Fitting a nanobody to a Mor transcription activator domain

The surface this nanobody covers is a mostly helical patch on a Mor transcription activator domain-containing protein from Bacillota. It mixes aromatic and aliphatic side chains with a short loop and some charged residues. Every structure and binding outcome here comes from computation, and nothing has been measured.

Target sequence: MNYINATKVLPKELINEIQQYITGDYLYIPVKNKRQPWGAKTGSKSLLMKRNQQIYTAFLAGTSIKKLAKQFFLSESSIRKILTSFEN

Starting nanobody: QVQLQESGGGLVQPGGSLRLSCAASGRTSSMYYMSWFRQAPGKEREFVATALLRTDGTFYADSVQGRFTVSRDNAKNTVYLQMNSLKPEDTAVYYCAIGGDVKSDYPYDYWGQGTQVTVSS

Predicted complex (target, then binder):
Amino acid sequence: MNYINATKVLPKELINEIQQYITGDYLYIPVKNKRQPWGAKTGSKSLLMKRNQQIYTAFLAGTSIKKLAKQFFLSESSIRKILTSFEN
Amino acid sequence: QVQLQESGGGLVQPGGSLRLSCAASGRTSSMYYMSWFRQAPGKEREFVATALLRTDGTFYADSVQGRFTVSRDNAKNTVYLQMNSLKPEDTAVYYCAIGGDVKSDYPYDYWGQGTQVTVSS
């Protein structure tokens, strides 16, 4: 079982909505297609790639690195590493 | 210094198509991406699309996804924005911008002067 901190992968607004139902506990999020059990192991990597694409798109749209770090709960150094990964 | 020149704007009916061009001149070899922005009267400038200059990556705002396509011609230092299925809400001045230093807090170093797109019956 892989544990992922929601603050590392989900926006704060979505976490706030989830906290209306469950807080301080573990939450399993099933894959969309129940007939493909192999997808469950790759779901967390897909979410991180989606987050990184959101970060890069927001940067290209004009969001500063400092604001991105606050919005995604990452260091500015981590934001810069993510952005650089798309340029290679 | 880099200079950007947009062209291809005009008047078009809803559902129609236009192709914008952004030609870059000057010191472009260190640039990594060119983007389109647009600004309607009384509204904030908004992101439209990006073409990466060294890879085939493209990025789009949700409002234009599936309708607009960005492409590039590296030999001409030109990026194109193909706009299909145009709607009245696409009416704006369209700007291109170029950047190449993610170490900067801001992604774009140079901006064009803009080209007007009007979608009206």

Numbering runs sequentially along each chain, with no antibody scheme. The nanobody's three binding loops, CDR1 to CDR3, all reach the target, and its framework residues F37 and F47 rest against target A61. Each mutant is built on the best design so far, called the parent, and compared with it. Replacements are always in the binder.

The first mutant combines Y33->L in CDR1 with D105->L in CDR3. Y33 lies against target L60, and D105 forms a salt bridge with target R80. Which is predicted to bind more tightly, mutant or parent?

Result: The parent. The mutant has no reliable docking position. Leucine offers neither an aromatic ring nor a charge, and either loss could be responsible.

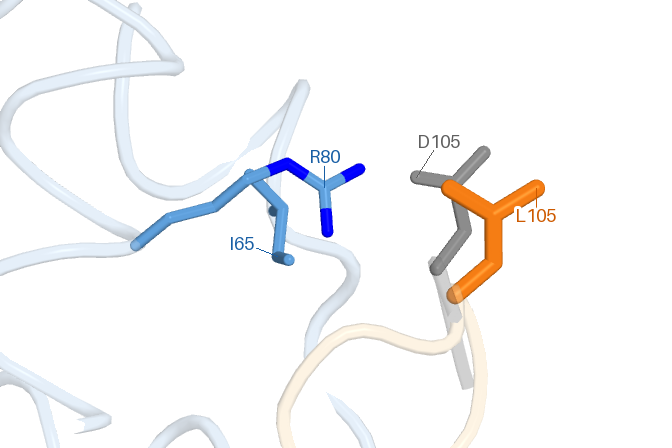
D105->L beside target I65 and R80, with the old side chain gray, the new one orange and target residues blue. Only one of the repeated predictions is pictured each time, with dashes for its possible hydrogen bonds; the text goes by what most predictions agree on, which may be fewer bonds.

Next come F59->H in CDR2 and Y108->N in CDR3. Binder F59 touches target Y56, L60 and F86, while Y108 leans on target L60 and hydrogen-bonds to its backbone. How does the pair alter recognition?

Result: Predicted recognition worsens sharply, and the model cannot place the binder with confidence. Both new residues are smaller and more polar, which probably leaves the hydrophobic surface around L60 poorly covered.

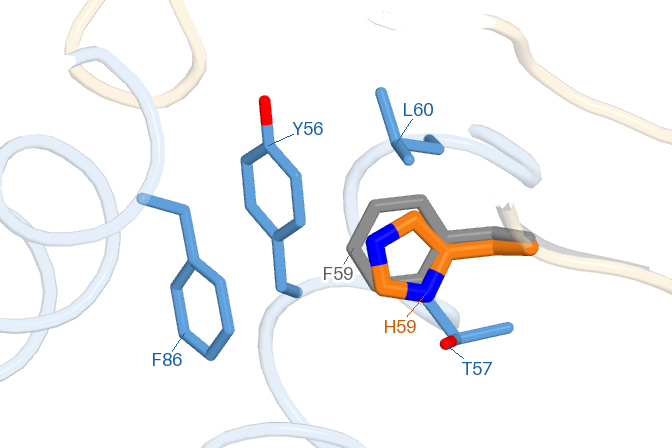
F59->H, laid onto the parent's pose, with target Y56, T57, L60 and F86.

Y33 and the CDR2 residue T50 both contact target L60. Is complex formation favoured or disfavoured by Y33->L together with T50->S?

Result: Disfavoured, in the prediction, with no dependable pose. Removing a ring and a methyl group may loosen the fit around L60. Y33->L is now shared by two weaker mutants, but it has not been isolated.

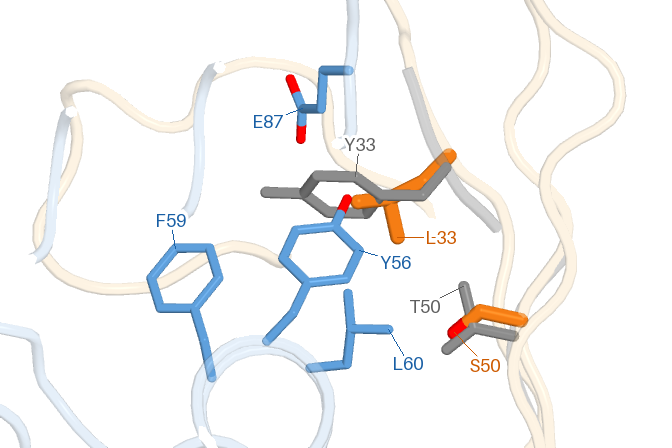
Y33->L and T50->S with target Y56, F59, L60 and E87.

Now Y108->N is made alone, changing the tyrosine that meets both the side chain and backbone of target L60. Does it reduce binding?

Result: Yes, predicted binding falls, and the pose is uncertain. Asparagine can form hydrogen bonds, but is probably too short to make this one. The drop is smaller than when F59->H came with it, suggesting that the histidine carried a cost of its own.

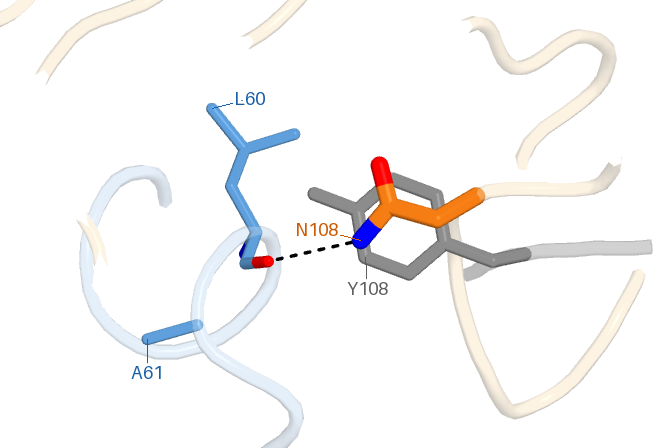
Y108->N near target L60 and A61.

In CDR2, L52 sits against target Y56. What is the expected outcome of L52->Y?

Result: Probably diminished binding. No convincing arrangement of the complex emerges, so there are no new contacts to explain it. The longer, rigid tyrosine may simply crowd the space beside Y56.

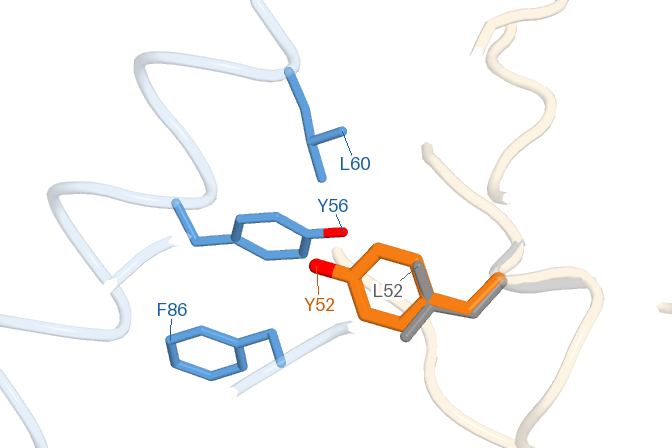
L52->Y, superimposed on the parent's pose, with target Y56, L60 and F86.

V102 in CDR3 nestles against target F59, L83 and E87, and has a backbone hydrogen bond to target R80. With V102->L, which is predicted to bind more tightly, mutant or parent?

Result: The mutant, which becomes the parent. L102 keeps F59, L83 and the bond to R80, but leaves E87. Elsewhere, binder Y33 gains contact with target F59, and binder K103 loses its backbone bond to R80. Leucine's extra carbon and different branching plausibly suit this hydrophobic spot better.

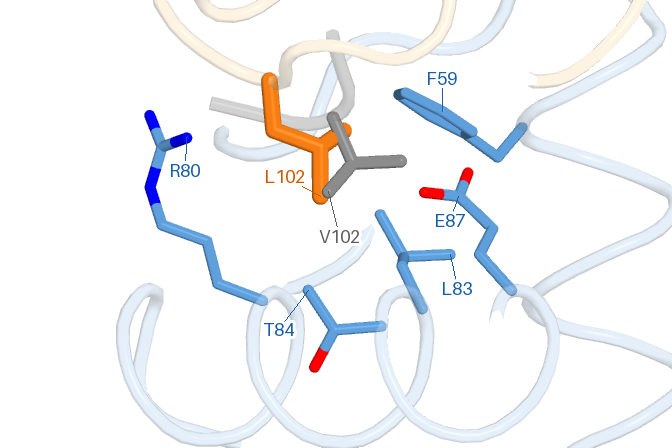
V102->L among target F59, R80, L83, T84 and E87.

The next replacement, L102->F, puts a ring where leucine meets target F59 and L83. How does it alter recognition?

Result: Recognition is predicted to worsen. F102 retains leucine's contacts and adds target T84 and E87, while binder F59 picks up target T57. More contact is not necessarily a better fit: with leucine ahead of both valine and phenylalanine, the site seems to prefer an intermediate size.

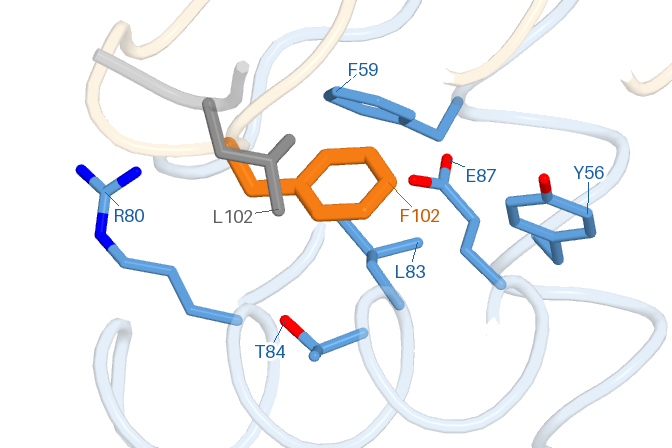
L102->F with target Y56, F59, R80, L83, T84 and E87.

Y108->F removes only the hydroxyl from the tyrosine that rests on target L60 and bonds to its backbone. Is complex formation favoured or disfavoured?

Result: Strongly disfavoured, according to the model, which no longer settles on a pose. The ring is still there, so the likely cause is the lost hydrogen bond, which may fix CDR3 in place on the target.

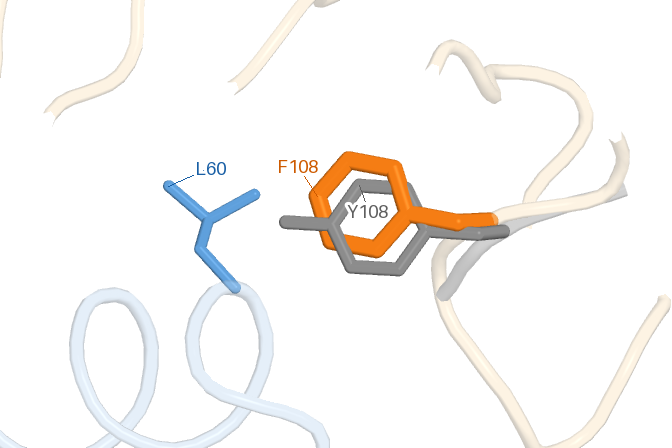
Y108->F next to target L60.

Y108->V puts a small, branched side chain at the same contact with target L60. Does it reduce binding?

Result: Yes, modelled binding is weaker. V108 makes no consistent contact with the target, and binder Y33 loses target F59. Asparagine, phenylalanine and valine all lack tyrosine's long reach to a hydrogen-bonding tip, which may be why all fall short. The contacts do not explain why phenylalanine costs the most.

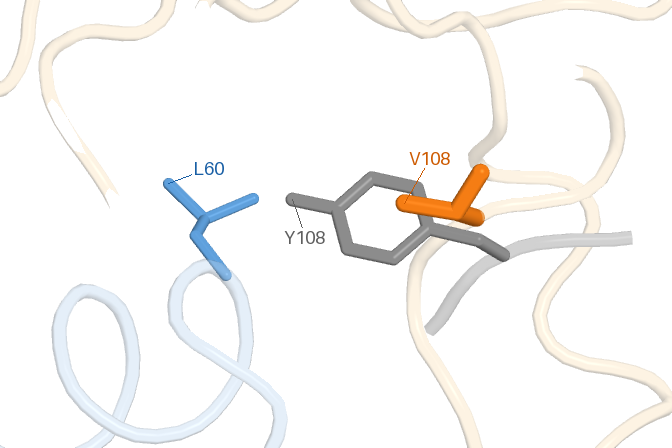
Y108->V next to target L60.

Over in CDR1, Y32 lies against target E87. What is the expected outcome of Y32->W?

Result: Probably unchanged binding, so the parent stays. W32 touches the same glutamate and finds no new partner. A larger ring appears to have little to offer a charged neighbour.

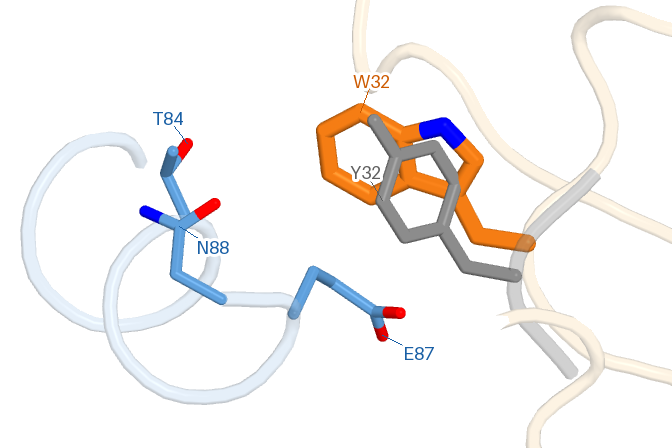
Y32->W near target T84, E87 and N88.

In the current parent, binder F59 contacts target Y56 and L60. With F59->M, which is predicted to bind more tightly, mutant or parent?

Result: Neither; they look equivalent, and the parent is kept. M59 holds on to L60 and trades Y56 for target T57, while binder T50 slips off L60. A flexible hydrophobic side chain can apparently stand in for the ring.

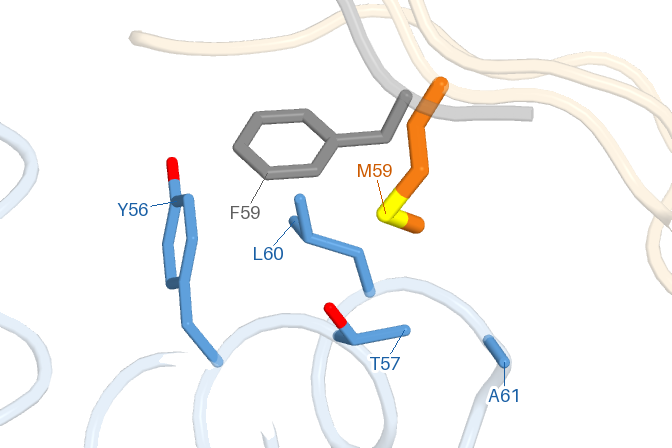
F59->M with target Y56, T57, L60 and A61.

The next mutant pairs Y32->K, at the contact with target E87, with F59->Y, at the contact with target Y56 and L60. How does this alter recognition?

Result: Predicted recognition improves, and both replacements pass into the new parent. K32 stays against E87 and adds a salt bridge to it, while Y59 keeps phenylalanine's partners. The charge pair is an appealing explanation, but neither replacement is tested alone, so the credit cannot be assigned.

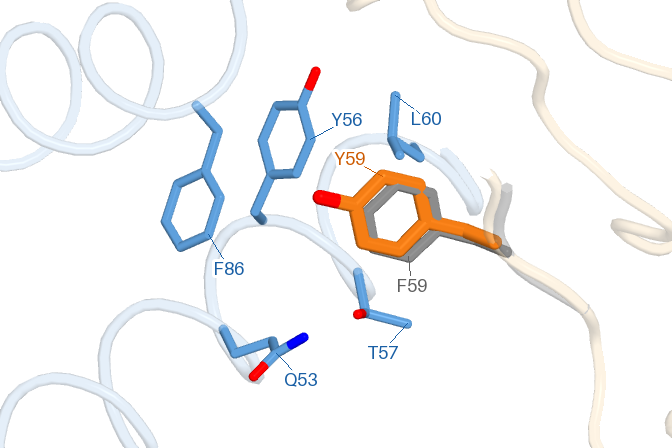
F59->Y with target Q53, Y56, T57, L60 and F86.

In CDR3, S104 only grazes target I65 and R80, and Y106 rests on target S64. Is complex formation favoured or disfavoured by S104->G with Y106->H?

Result: Neither; predicted formation is about the same, and the parent stays. G104 makes a backbone hydrogen bond to R80, and H106 remains on S64. Binder D105 gives up its R80 salt bridge to lie against I65, hydrogen-bonding to that residue's backbone and to S64. Binder L52 loses target Y56. The gains and losses may roughly cancel.

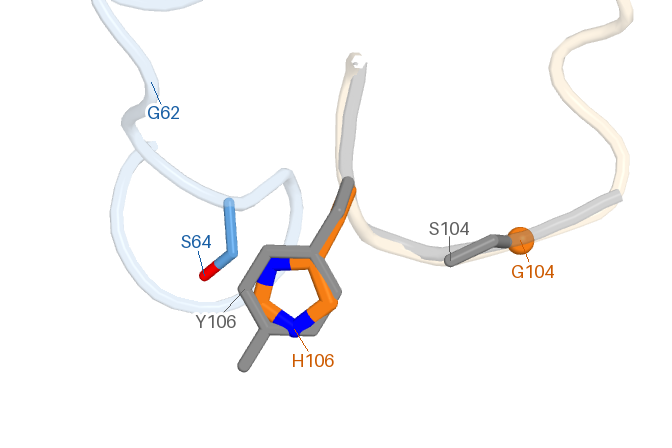
Y106->H and S104->G, with target G62 and S64.

Y33 now touches target F59, L60 and E87, and P107 in CDR3 sits against target F59 and G62. Does Y33->M with P107->I reduce binding?

Result: Yes, the predicted loss is large, and no trustworthy pose remains. Both replacements alter the packing around target F59, and removing proline may also relax the shape of CDR3. Their effects cannot be separated.

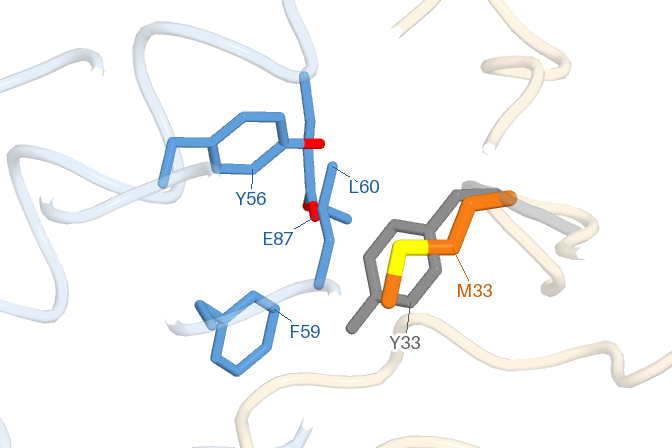
Y33->M with target Y56, F59, L60 and E87.

S104->N lengthens the serine that brushes target I65 and R80. What is the expected outcome?

Result: Probably unchanged binding, and the replacement is not kept. N104 is just as peripheral as serine, which may explain the tolerance. Binder L102 gains target T84, and binder D105 again drops its R80 salt bridge, now touching and hydrogen-bonding to target S64. That salt bridge seems to be replaceable.

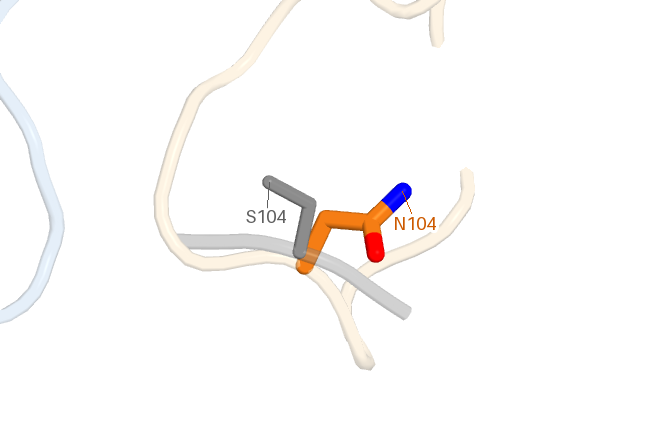
S104->N, with no target residue near enough to draw.

Y33->R places a positive charge where tyrosine contacts target F59, L60 and E87. Which is predicted to bind more tightly, mutant or parent?

Result: The mutant, and it is carried forward. R33 leaves L60, still lies against F59 and forms a salt bridge with E87, while binder K32 loses its own bridge to that glutamate. Binder D105 exchanges R80 for contacts with target S64 and I65. Arginine probably suits this boundary because its long stem can cover a ring while its tip reaches an acid. The leucine and methionine tried here in double mutants offer no such charge.

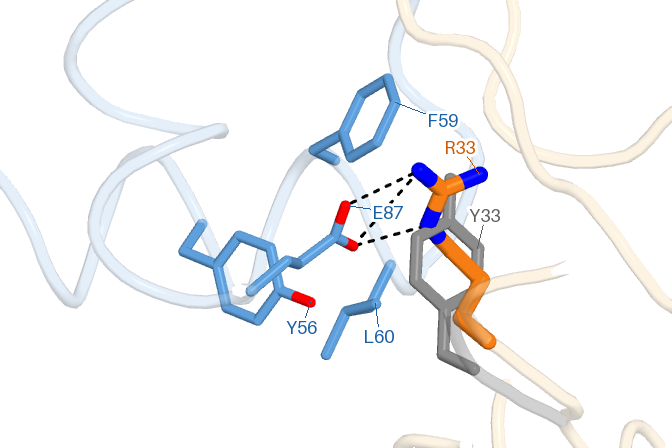
Y33->R with target Y56, F59, L60 and E87.

This mutant is the best design of the run, carrying Y32->K, Y33->R, F59->Y and V102->L. It is predicted to bind far better than the starting nanobody, although confidence in its modelled interface is only moderate.

Final nanobody: QVQLQESGGGLVQPGGSLRLSCAASGRTSSMKRMSWFRQAPGKEREFVATALLRTDGTYYADSVQGRFTVSRDNAKNTVYLQMNSLKPEDTAVYYCAIGGDLKSDYPYDYWGQGTQVTVSS

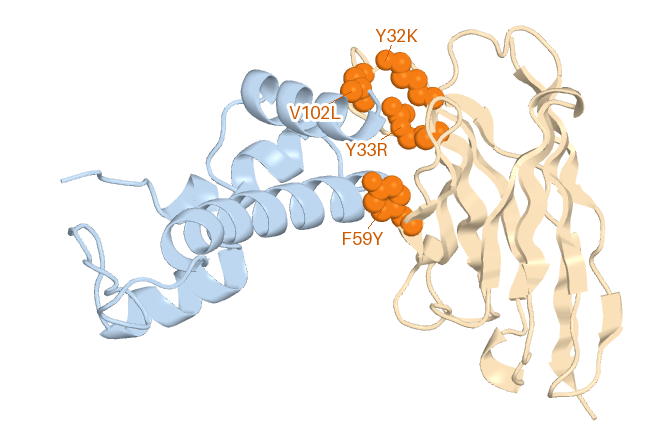
The whole final complex, with the target pale blue, the binder pale orange and the side chains that differ from the start as orange spheres.

So what does this target want from a binder? The predictions favour close cover of the hydrophobic patch around target F59, L60 and L83. Binder F47, T50, Y59 and Y108 surround L60, and tyrosine at 108, with its bond to the target backbone, beats every alternative tried. Binder position 102 does best with leucine. Position 59 accepts phenylalanine, methionine or tyrosine, while histidine looks doubtful.

Beside that patch, the predictions favour a positive charge facing target E87, most clearly arginine at binder position 33, with lysine at 32 alongside. Binder positions 104 and 106 appear more forgiving, and D105 can bond to the target's S64 and I65 in place of R80, though it ends up near the like-charged target E76.

The replacements to avoid, on these predictions, are any that remove the tyrosine at 108 or put a bulky ring at 52 or 102. Binder T50, D105 and P107 are safest left alone, with the caveat that each was changed only alongside a replacement at 33.